A binder for ribosomal RNA large subunit methyltransferase H from Methylocella silvestris faces a mixed surface, where aliphatic and aromatic side chains lie close to arginines and glutamates. It has to cover the greasy parts while leaving the charged groups either water or a polar partner. None of the binders described here has been made or assayed; their structures and binding effects are all computed.

The target sequence: MRLILLCVGRCKAGPETELSQRYIERANAAGRALGFPRVELREFDESRAREPALRKAAEAKTILASLSPGARLVALDESGALVSSREFSAFLGKTRDEGAPALTLAIGGADGLSGEILEAASPIVSFGRMTFPHQLVRIMAAEQLYRAMTILAGHPYHRD

The starting minibinder, 63 residues long: GPAEEFYRDQVAFNPEALKAIEIVINQYLAGSGFSEEEKKRKHDFMLGFFERLLKEIEEIIAQ

Predicted complex (target, then binder):
């Protein structure tokens, strides 16, 4: 199953952006033996529309258009079900075993995800109740993808 | 082994990442409507979260 971390908003090159890339590279390397032949991060620009609702609607169109056939859409949002790293890893393993060709984990920009994306997602998840800047949420999500690979492999990286 | 080397490489570069994360936190809080007390509490929580995250990797590699 291909894993895509899809982020609204582009980050400038820097140590924090490099950290996201490194976690994705580690997840991609570890995932090949676990039935995840490709783990990747994709970014696109936030909408420049004047109204937040119009920005989110335009971004939603881009997210939906990026989905490959049969892809599972998962939204990372503060309104989502709180999941542990073990629950998230189990969900990824189950979705792979059910035969999904891809899973896209979508992260909103500064305005968050539109209601259309939250309704289309199955499921909506959260890793914690504290709201983080959207630029940092992708680091957390990339780390959770890597951590999920280590849990599935039995690697000592994850500690409860 | 290869796994341990991979971990060490990531940890060795993390000091600059924590500084960059703090800059992003401070920019976010500066643009917020939070009180100065709330800003300090949120800053300390968010930075502490990433500091612990990066230290978990260091501890694994050091064993």
């Amino acid at each position: 199953m291909r894993l895509i971390l899809l982020c609204v908003g582009r980050c400038k090159a820097g140590p924090e952006t490099e950290l996201s890339q490194r976690y994705i590279e580690r997840a991609n390397a570890a995932g090949r033996a676990l039935g995840f032949p490709r783990v990747e991060l994709r970014e696109f620009d936030e909408s420049r529309a004047r109204e937040p609702a119009l920005r989110k609607a335009a971004e939603a169109k881009t997210i939906l258009a990026s989905l490959s056939p049969g892809a599972r859409l998962v939204a990372l949002d503060e309104s989502g079900a709180l999941v542990s790293s073990r629950e998230f890893s189990a969900f990824l393993g189950k979705t792979r075993d059910e035969g999904a060709p891809a899973l896209t984990l979508a992260i909103g920009g500064a305005d968050g995800l539109s209601g259309e994306i939250l309704e289309a997602a199955s499921p909506i998840v959260s890793f914690g109740r504290m709201t983080f800047p959207h630029q940092l949420v992708r680091i957390m999500a990339a780390e959770q993808l890597y951590r999920a690979m280590t849990i599935l492999a039995g690697h000592p990286y994850h500690r409860d | 082994g290869p796994a341990e080397e991979f971990y060490r490489d990531q940890v060795a570069f993390n000091p600059e990442a924590l500084k960059a994360i703090e800059i992003v936190i401070n920019q976010y809080l500066a643009g917020s409507g939070f009180s100065e007390e709330e800003k300090k509490r949120k800053h300390d929580f968010m930075l502490g979260f990433f500091e612990r995250l990066l230290k978990e990797i260091e501890e694994i590699i050091a064993q």

In the starting model, the binder's first helix lies against target Arg26, Tyr146 and His155. Its second covers target Pro15, Pro133 and Leu136, and its third runs from target Phe132 to Tyr157. Each variant is built on the incumbent, the best design so far, and compared with it. Residues belong to the binder unless identified as the target's.

The variant with tryptophan in place of Phe45 and arginine in place of Phe49 is examined for binding, and the prediction is a loss relative to the incumbent. Trp45 keeps its predecessor's contacts with target Met130 and Phe132. Arg49 still touches target Phe132 but gives up target Met140. A charge on this nonpolar patch is a plausible cost, though the bulkier tryptophan may share the blame.

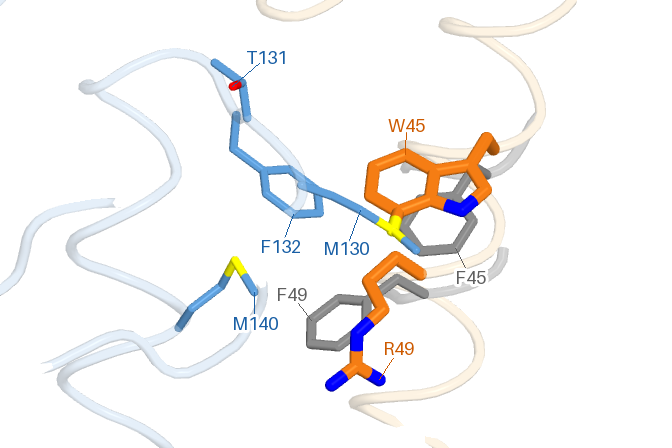
Tryptophan in place of Phe45 and arginine in place of Phe49 near target Met130, Phe132 and Met140, with old side chains gray, new ones orange and target residues blue. Here and below, any dashes link polar atoms that lie close in one sampled model; the discussion ignores those that don't recur across predictions.

With arginine in place of Tyr7 and glutamate in place of Ile60, the predicted consequence is preserved binding. Tyr7 hydrogen-bonds to target Tyr146 and rests against target His155 and Tyr157, whereas Arg7 finds no lasting partner. Position 60 trades packing against target Tyr157 for a salt bridge to target Arg26, and the binder shifts. Gains and losses may cancel, and the incumbent stays.

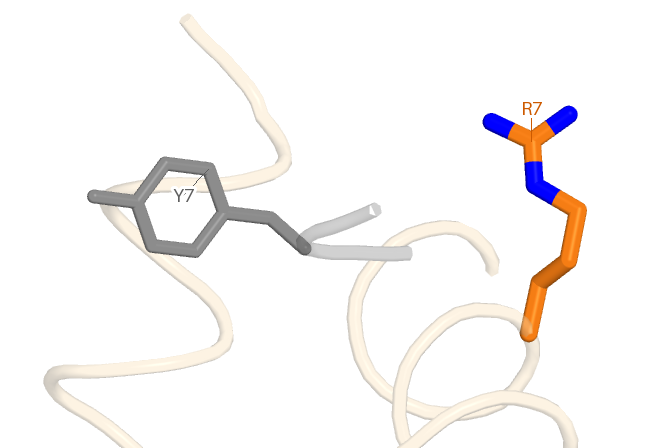
Arginine in place of Tyr7, with the old binder laid onto the new pose and no target residue near enough to draw.

The variant carrying tryptophan in place of Tyr7 and isoleucine in place of Ala17 is classed as neutral for predicted affinity. Trp7 reaches target Arg26, Ala30 and Thr150, and its hydrogen bond goes to target His155 instead of Tyr146. Ile17 touches only target Pro15, as alanine does. The added bulk brings no evident benefit, and neither mutation is kept.

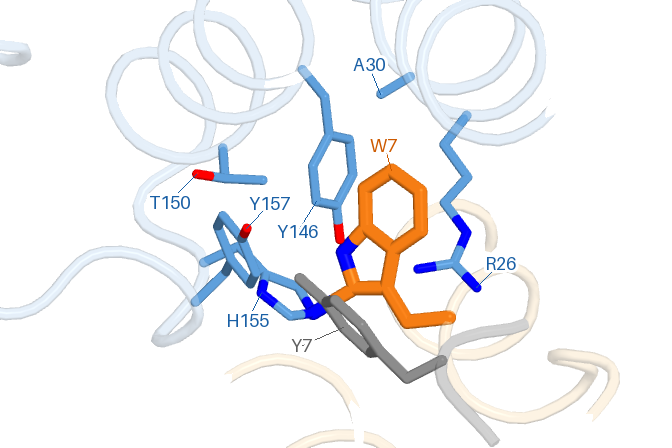
Tryptophan in place of Tyr7 among target Arg26, Ala30, Tyr146, Thr150 and His155.

For glutamate in place of Phe6 and serine in place of Val24, the computed result is a large loss of binding. In the incumbent, Phe6 leans on target Arg26, and Val24 sits against target Pro133, Gln135 and Leu136. The variant cannot be placed reliably on the target, so its contacts are unknown. Losing nonpolar packing on two helices at once is a likely cause.

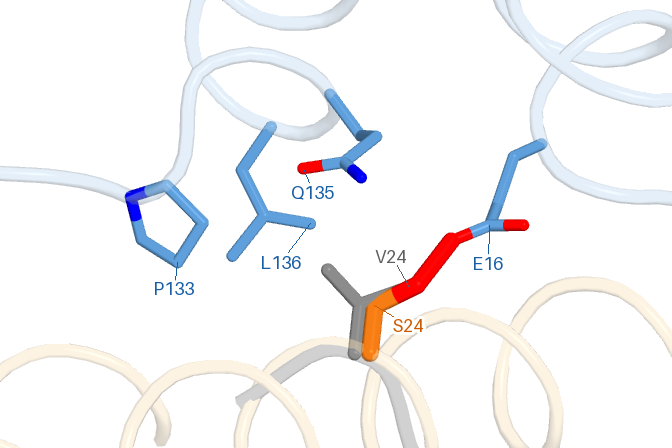
Serine in place of Val24 beside target Glu16, Pro133, Gln135 and Leu136.

The expected consequence of threonine in place of Val24 and lysine in place of Glu56 is essentially unchanged binding. Threonine, branched like valine, retains the packing and adds a hydrogen bond to target Glu16. Lys56 replaces a salt bridge to target Arg147 with a like-charge encounter, but bonds to the backbone of target Tyr157 in a shifted pose. These effects seem to balance, and the starting design remains the incumbent.

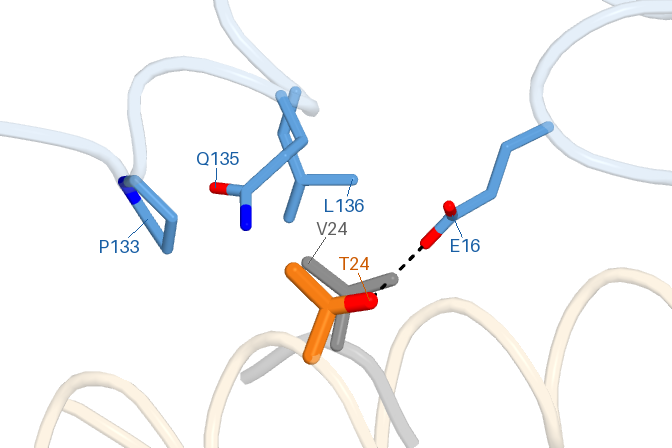
Threonine in place of Val24 beside target Glu16, Pro133, Gln135 and Leu136.

Aspartate in place of Phe13, together with valine in place of Phe50, is predicted to be strongly affinity-reducing. Phe13, in a loop, lies against target Arg22, while Phe50 fits among target Phe132, Leu136, Ile139 and Met140. No trustworthy bound arrangement emerges for the variant. Valine is probably too small to fill that hydrophobic space, although its effect cannot be separated from the aspartate's.

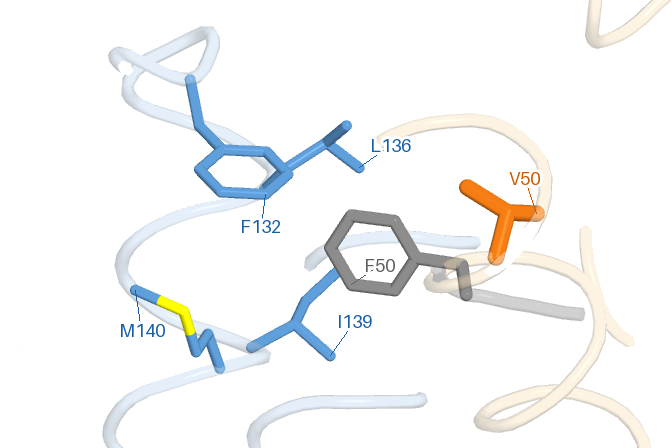
Valine in place of Phe50 among target Phe132, Leu136, Ile139 and Met140.

When binding is modelled for glutamine in place of Glu56 and valine in place of Ile57, the result is a gain over the incumbent. Gln56 exchanges the salt bridge to target Arg147 for a hydrogen bond, and also lies against target Tyr157 and bonds to its backbone. An amide can both donate and accept hydrogen bonds, which may suit this spot. Val57 keeps target Tyr23 but loses target Tyr157. Both mutations are carried forward.

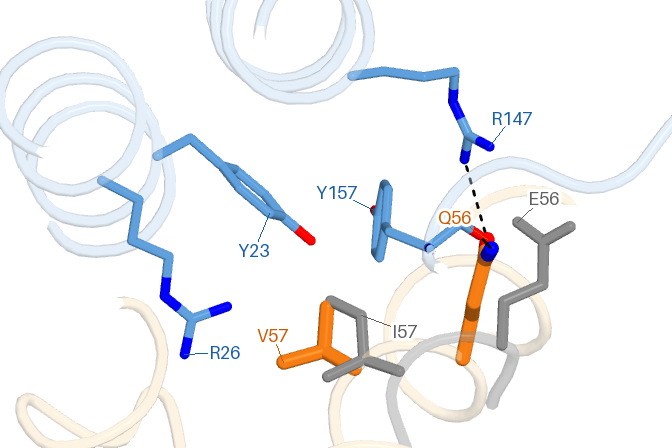
Glutamine in place of Glu56 and valine in place of Ile57 near target Tyr23, Arg26, Arg147 and Tyr157.

Putting isoleucine in place of Val24 and glutamate in place of Gln56 leaves predicted binding about where it is. Ile24 extends valine's contacts to target Glu16. Glu56 recovers the salt bridge but lets go of target Tyr157 and sits near the like charge of target Glu143. One mutation may offset the other, and the incumbent stands.

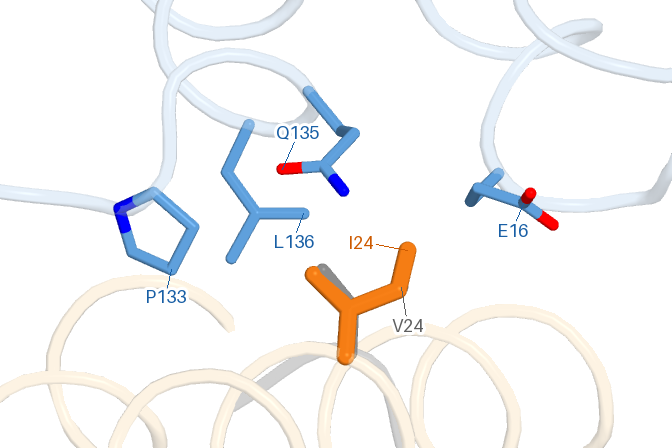
Isoleucine in place of Val24 beside target Glu16, Pro133, Gln135 and Leu136.

The variant with arginine in place of Tyr7 and isoleucine in place of Val24 is computed to be slightly affinity-enhancing. Ile24 again reaches target Glu16, while Arg7 forfeits the tyrosine's hold on target His155 and forms nothing steady. Elsewhere, Phe13 picks up target Tyr23 and Arg26. Fuller packing could explain the small advantage, but neither mutation is tried alone. Both enter the incumbent.

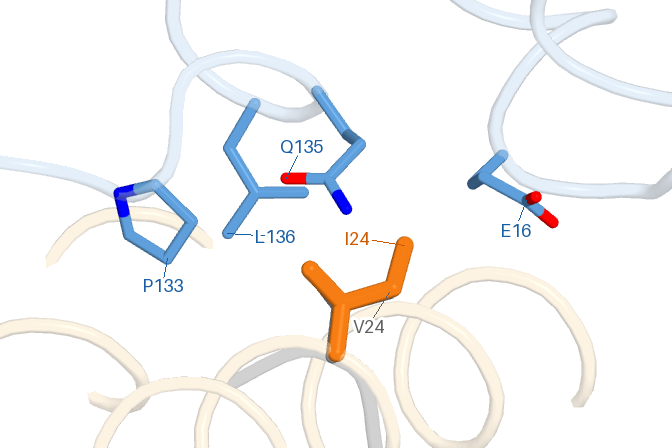
Isoleucine in place of Val24, shown with target Glu16, Pro133, Gln135 and Leu136.

Binding is next examined with lysine in place of Ala12, arginine in place of Gln27, methionine in place of Leu53 and isoleucine in place of Val57, and the prediction is a gain. Lys12 and its neighbor Val11 make backbone hydrogen bonds to target Arg22, while position 27 stays out of steady contact. The flexible Met53 adds target Tyr23 to leucine's contact with target Glu143. Ile57 spans target Tyr23, Arg26, Tyr146 and Tyr157, where valine meets only the first. Better filling of this tyrosine-rich region is a reasonable explanation, but the credit belongs to the set, and all four are kept.

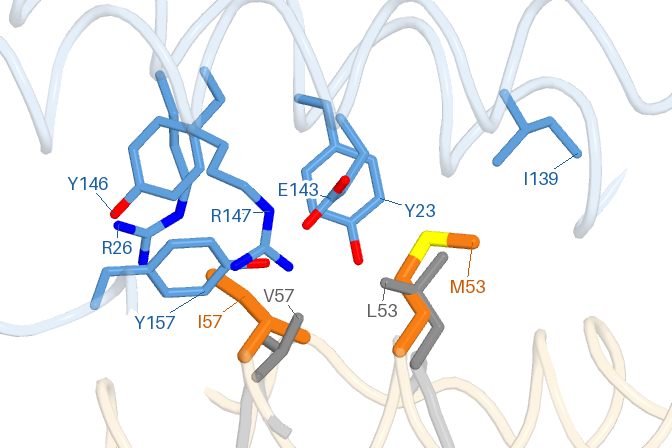
Isoleucine in place of Val57 and methionine in place of Leu53 among target Tyr23, Arg26, Glu143, Tyr146 and Tyr157.

The modelled consequence of lysine in place of Gln56 and histidine in place of Ile57 is weakened binding. Lys56 bonds to the backbone of target Tyr157, Arg159 and Asp160, but drops the link to target Arg147. His57 hydrogen-bonds to target Arg26 while losing target Tyr146 and Tyr157. The new polar contacts apparently do not repay what is surrendered.

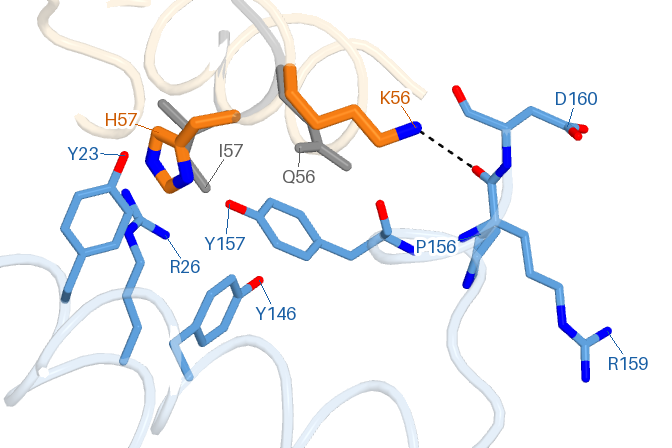
Lysine in place of Gln56 and histidine in place of Ile57 near target Tyr23, Arg26, Tyr146, Tyr157, Arg159 and Asp160.

Methionine in place of the binder's Glu16, with leucine in place of Ile21, is predicted to be affinity-neutral. Met16 only grazes target Pro15, against which the glutamate rests, and Leu21 meets target Leu136 just as isoleucine does. Position 21 appears to accept either isomer, and the incumbent is retained.

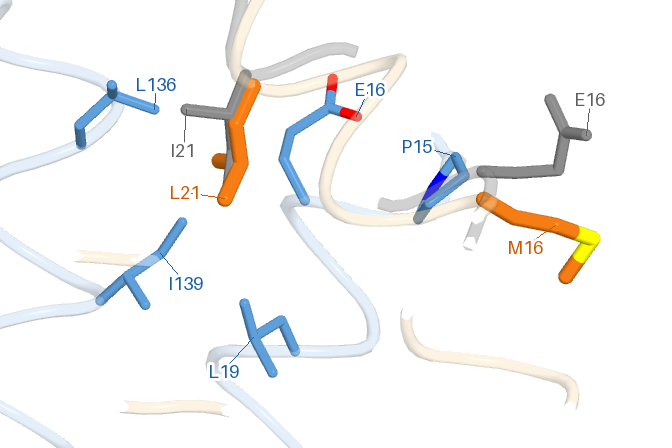
Leucine in place of Ile21 and methionine in place of binder Glu16 near target Pro15, Leu19 and Leu136.

For alanine in place of Lys12, valine in place of Ile24, leucine in place of Met53 and phenylalanine in place of Ile57, the computed result is a loss of binding. Position 12 no longer bonds to target Arg22, and position 24 withdraws from target Glu16. Leu53 keeps methionine's partners, so reaching target Tyr23 does not require methionine. Phe57, despite its size, loses target Tyr157. Several small deficits may be adding up.

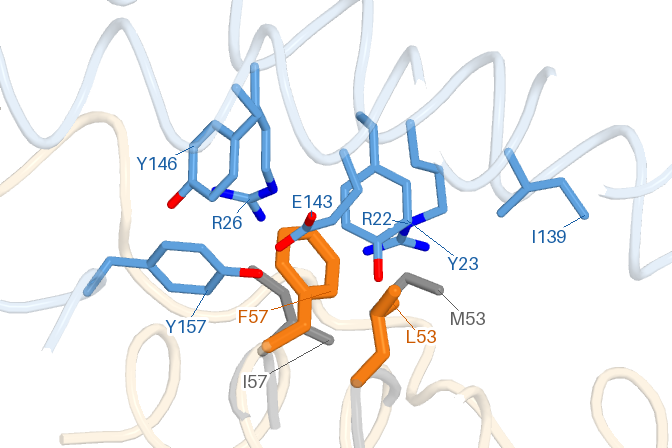
Phenylalanine in place of Ile57 and leucine in place of Met53 among target Tyr23, Arg26, Glu143, Tyr146 and Tyr157.

With isoleucine in place of Phe6 and glutamate in place of Gln56, the expected consequence is weaker binding. Phe6 has no steady target partner in this incumbent, and Ile6 merely brushes target Arg22. Glu56 forms the salt bridge to target Arg147 and still touches target Tyr157, but lacks the backbone hydrogen bond and again approaches target Glu143. The contacts point toward position 56, though an effect from position 6 cannot be excluded.

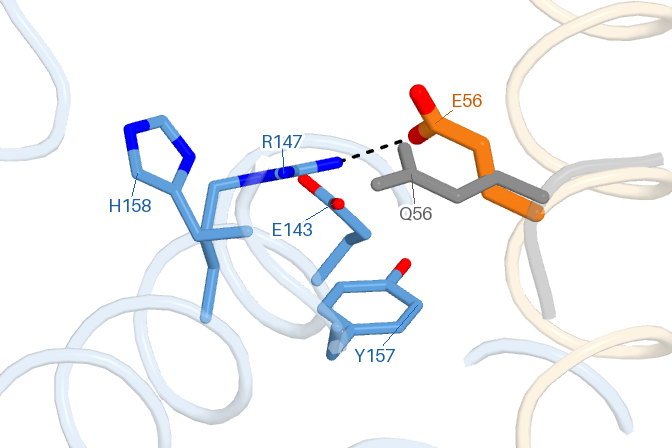
Glutamate in place of Gln56 near target Glu143, Arg147, Tyr157 and His158.

The variant with alanine in place of Lys12 and phenylalanine in place of Ile57 is classed as affinity-reducing in the prediction. Ala12 touches target Pro15, and the loop's backbone bonds to target Arg22 disappear. Phe57 gains target Arg22 but once more misses target Tyr157, suggesting that a flat ring fits less well than a branched chain. This pair is unfavorable even with Ile24 and Met53 intact, though each mutation's share remains unresolved.

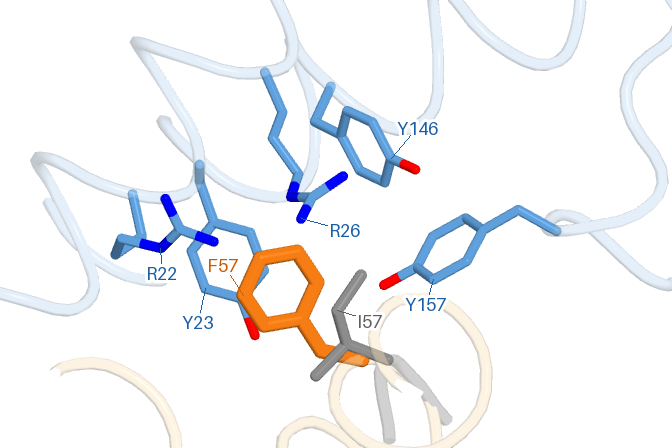
Phenylalanine in place of Ile57 among target Arg22, Tyr23, Arg26, Tyr146 and Tyr157.

The best design overall carries Arg7, Lys12, Ile24, Arg27, Met53 and Gln56, with its original Ile57 restored. It is predicted to bind far better than the starting design, and its interface is modelled with confidence.

Its sequence: GPAEEFRRDQVKFNPEALKAIEIIINRYLAGSGFSEEEKKRKHDFMLGFFERMLKQIEEIIAQ

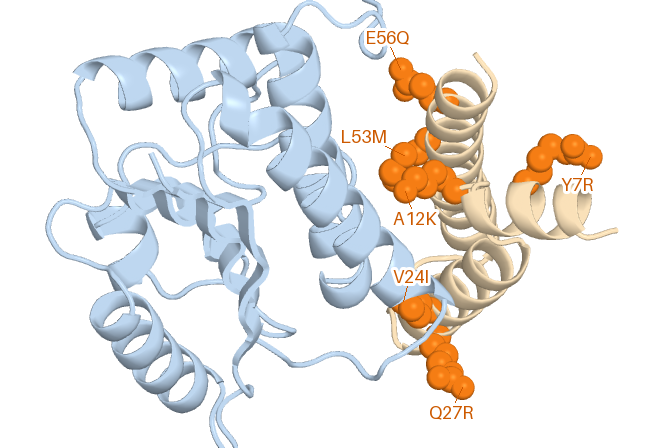
The whole final complex, with the target pale blue, the binder pale orange and side chains that differ from the start as orange spheres.

The predictions favor a binder that covers the target's hydrophobic patch with its second and third helices. Phe45, Phe49 and Phe50 gather around target Phe132, while Ile21, Ile24 and Ile25 cover target Leu136. Position 24 suits a branched side chain: valine and threonine are tolerated, and isoleucine may have a slight edge. Toward the target's tyrosines, the favored combination is methionine at 53, isoleucine at 57 and a neutral amide at 56 that links target Arg147 with the backbone of target Tyr157. The loop at 11 and 12 offers its backbone to target Arg22, whereas position 7 need not touch the target at all.

Because the mutations come in groups, the cautions are inferences. The largest predicted losses accompany serine at 24 or valine at 50, each paired with an acid replacing a phenylalanine. The predictions also disfavor combinations that put arginine at 49 or a ring at 57, and no variant that replaces Gln56 with a charged residue comes out ahead.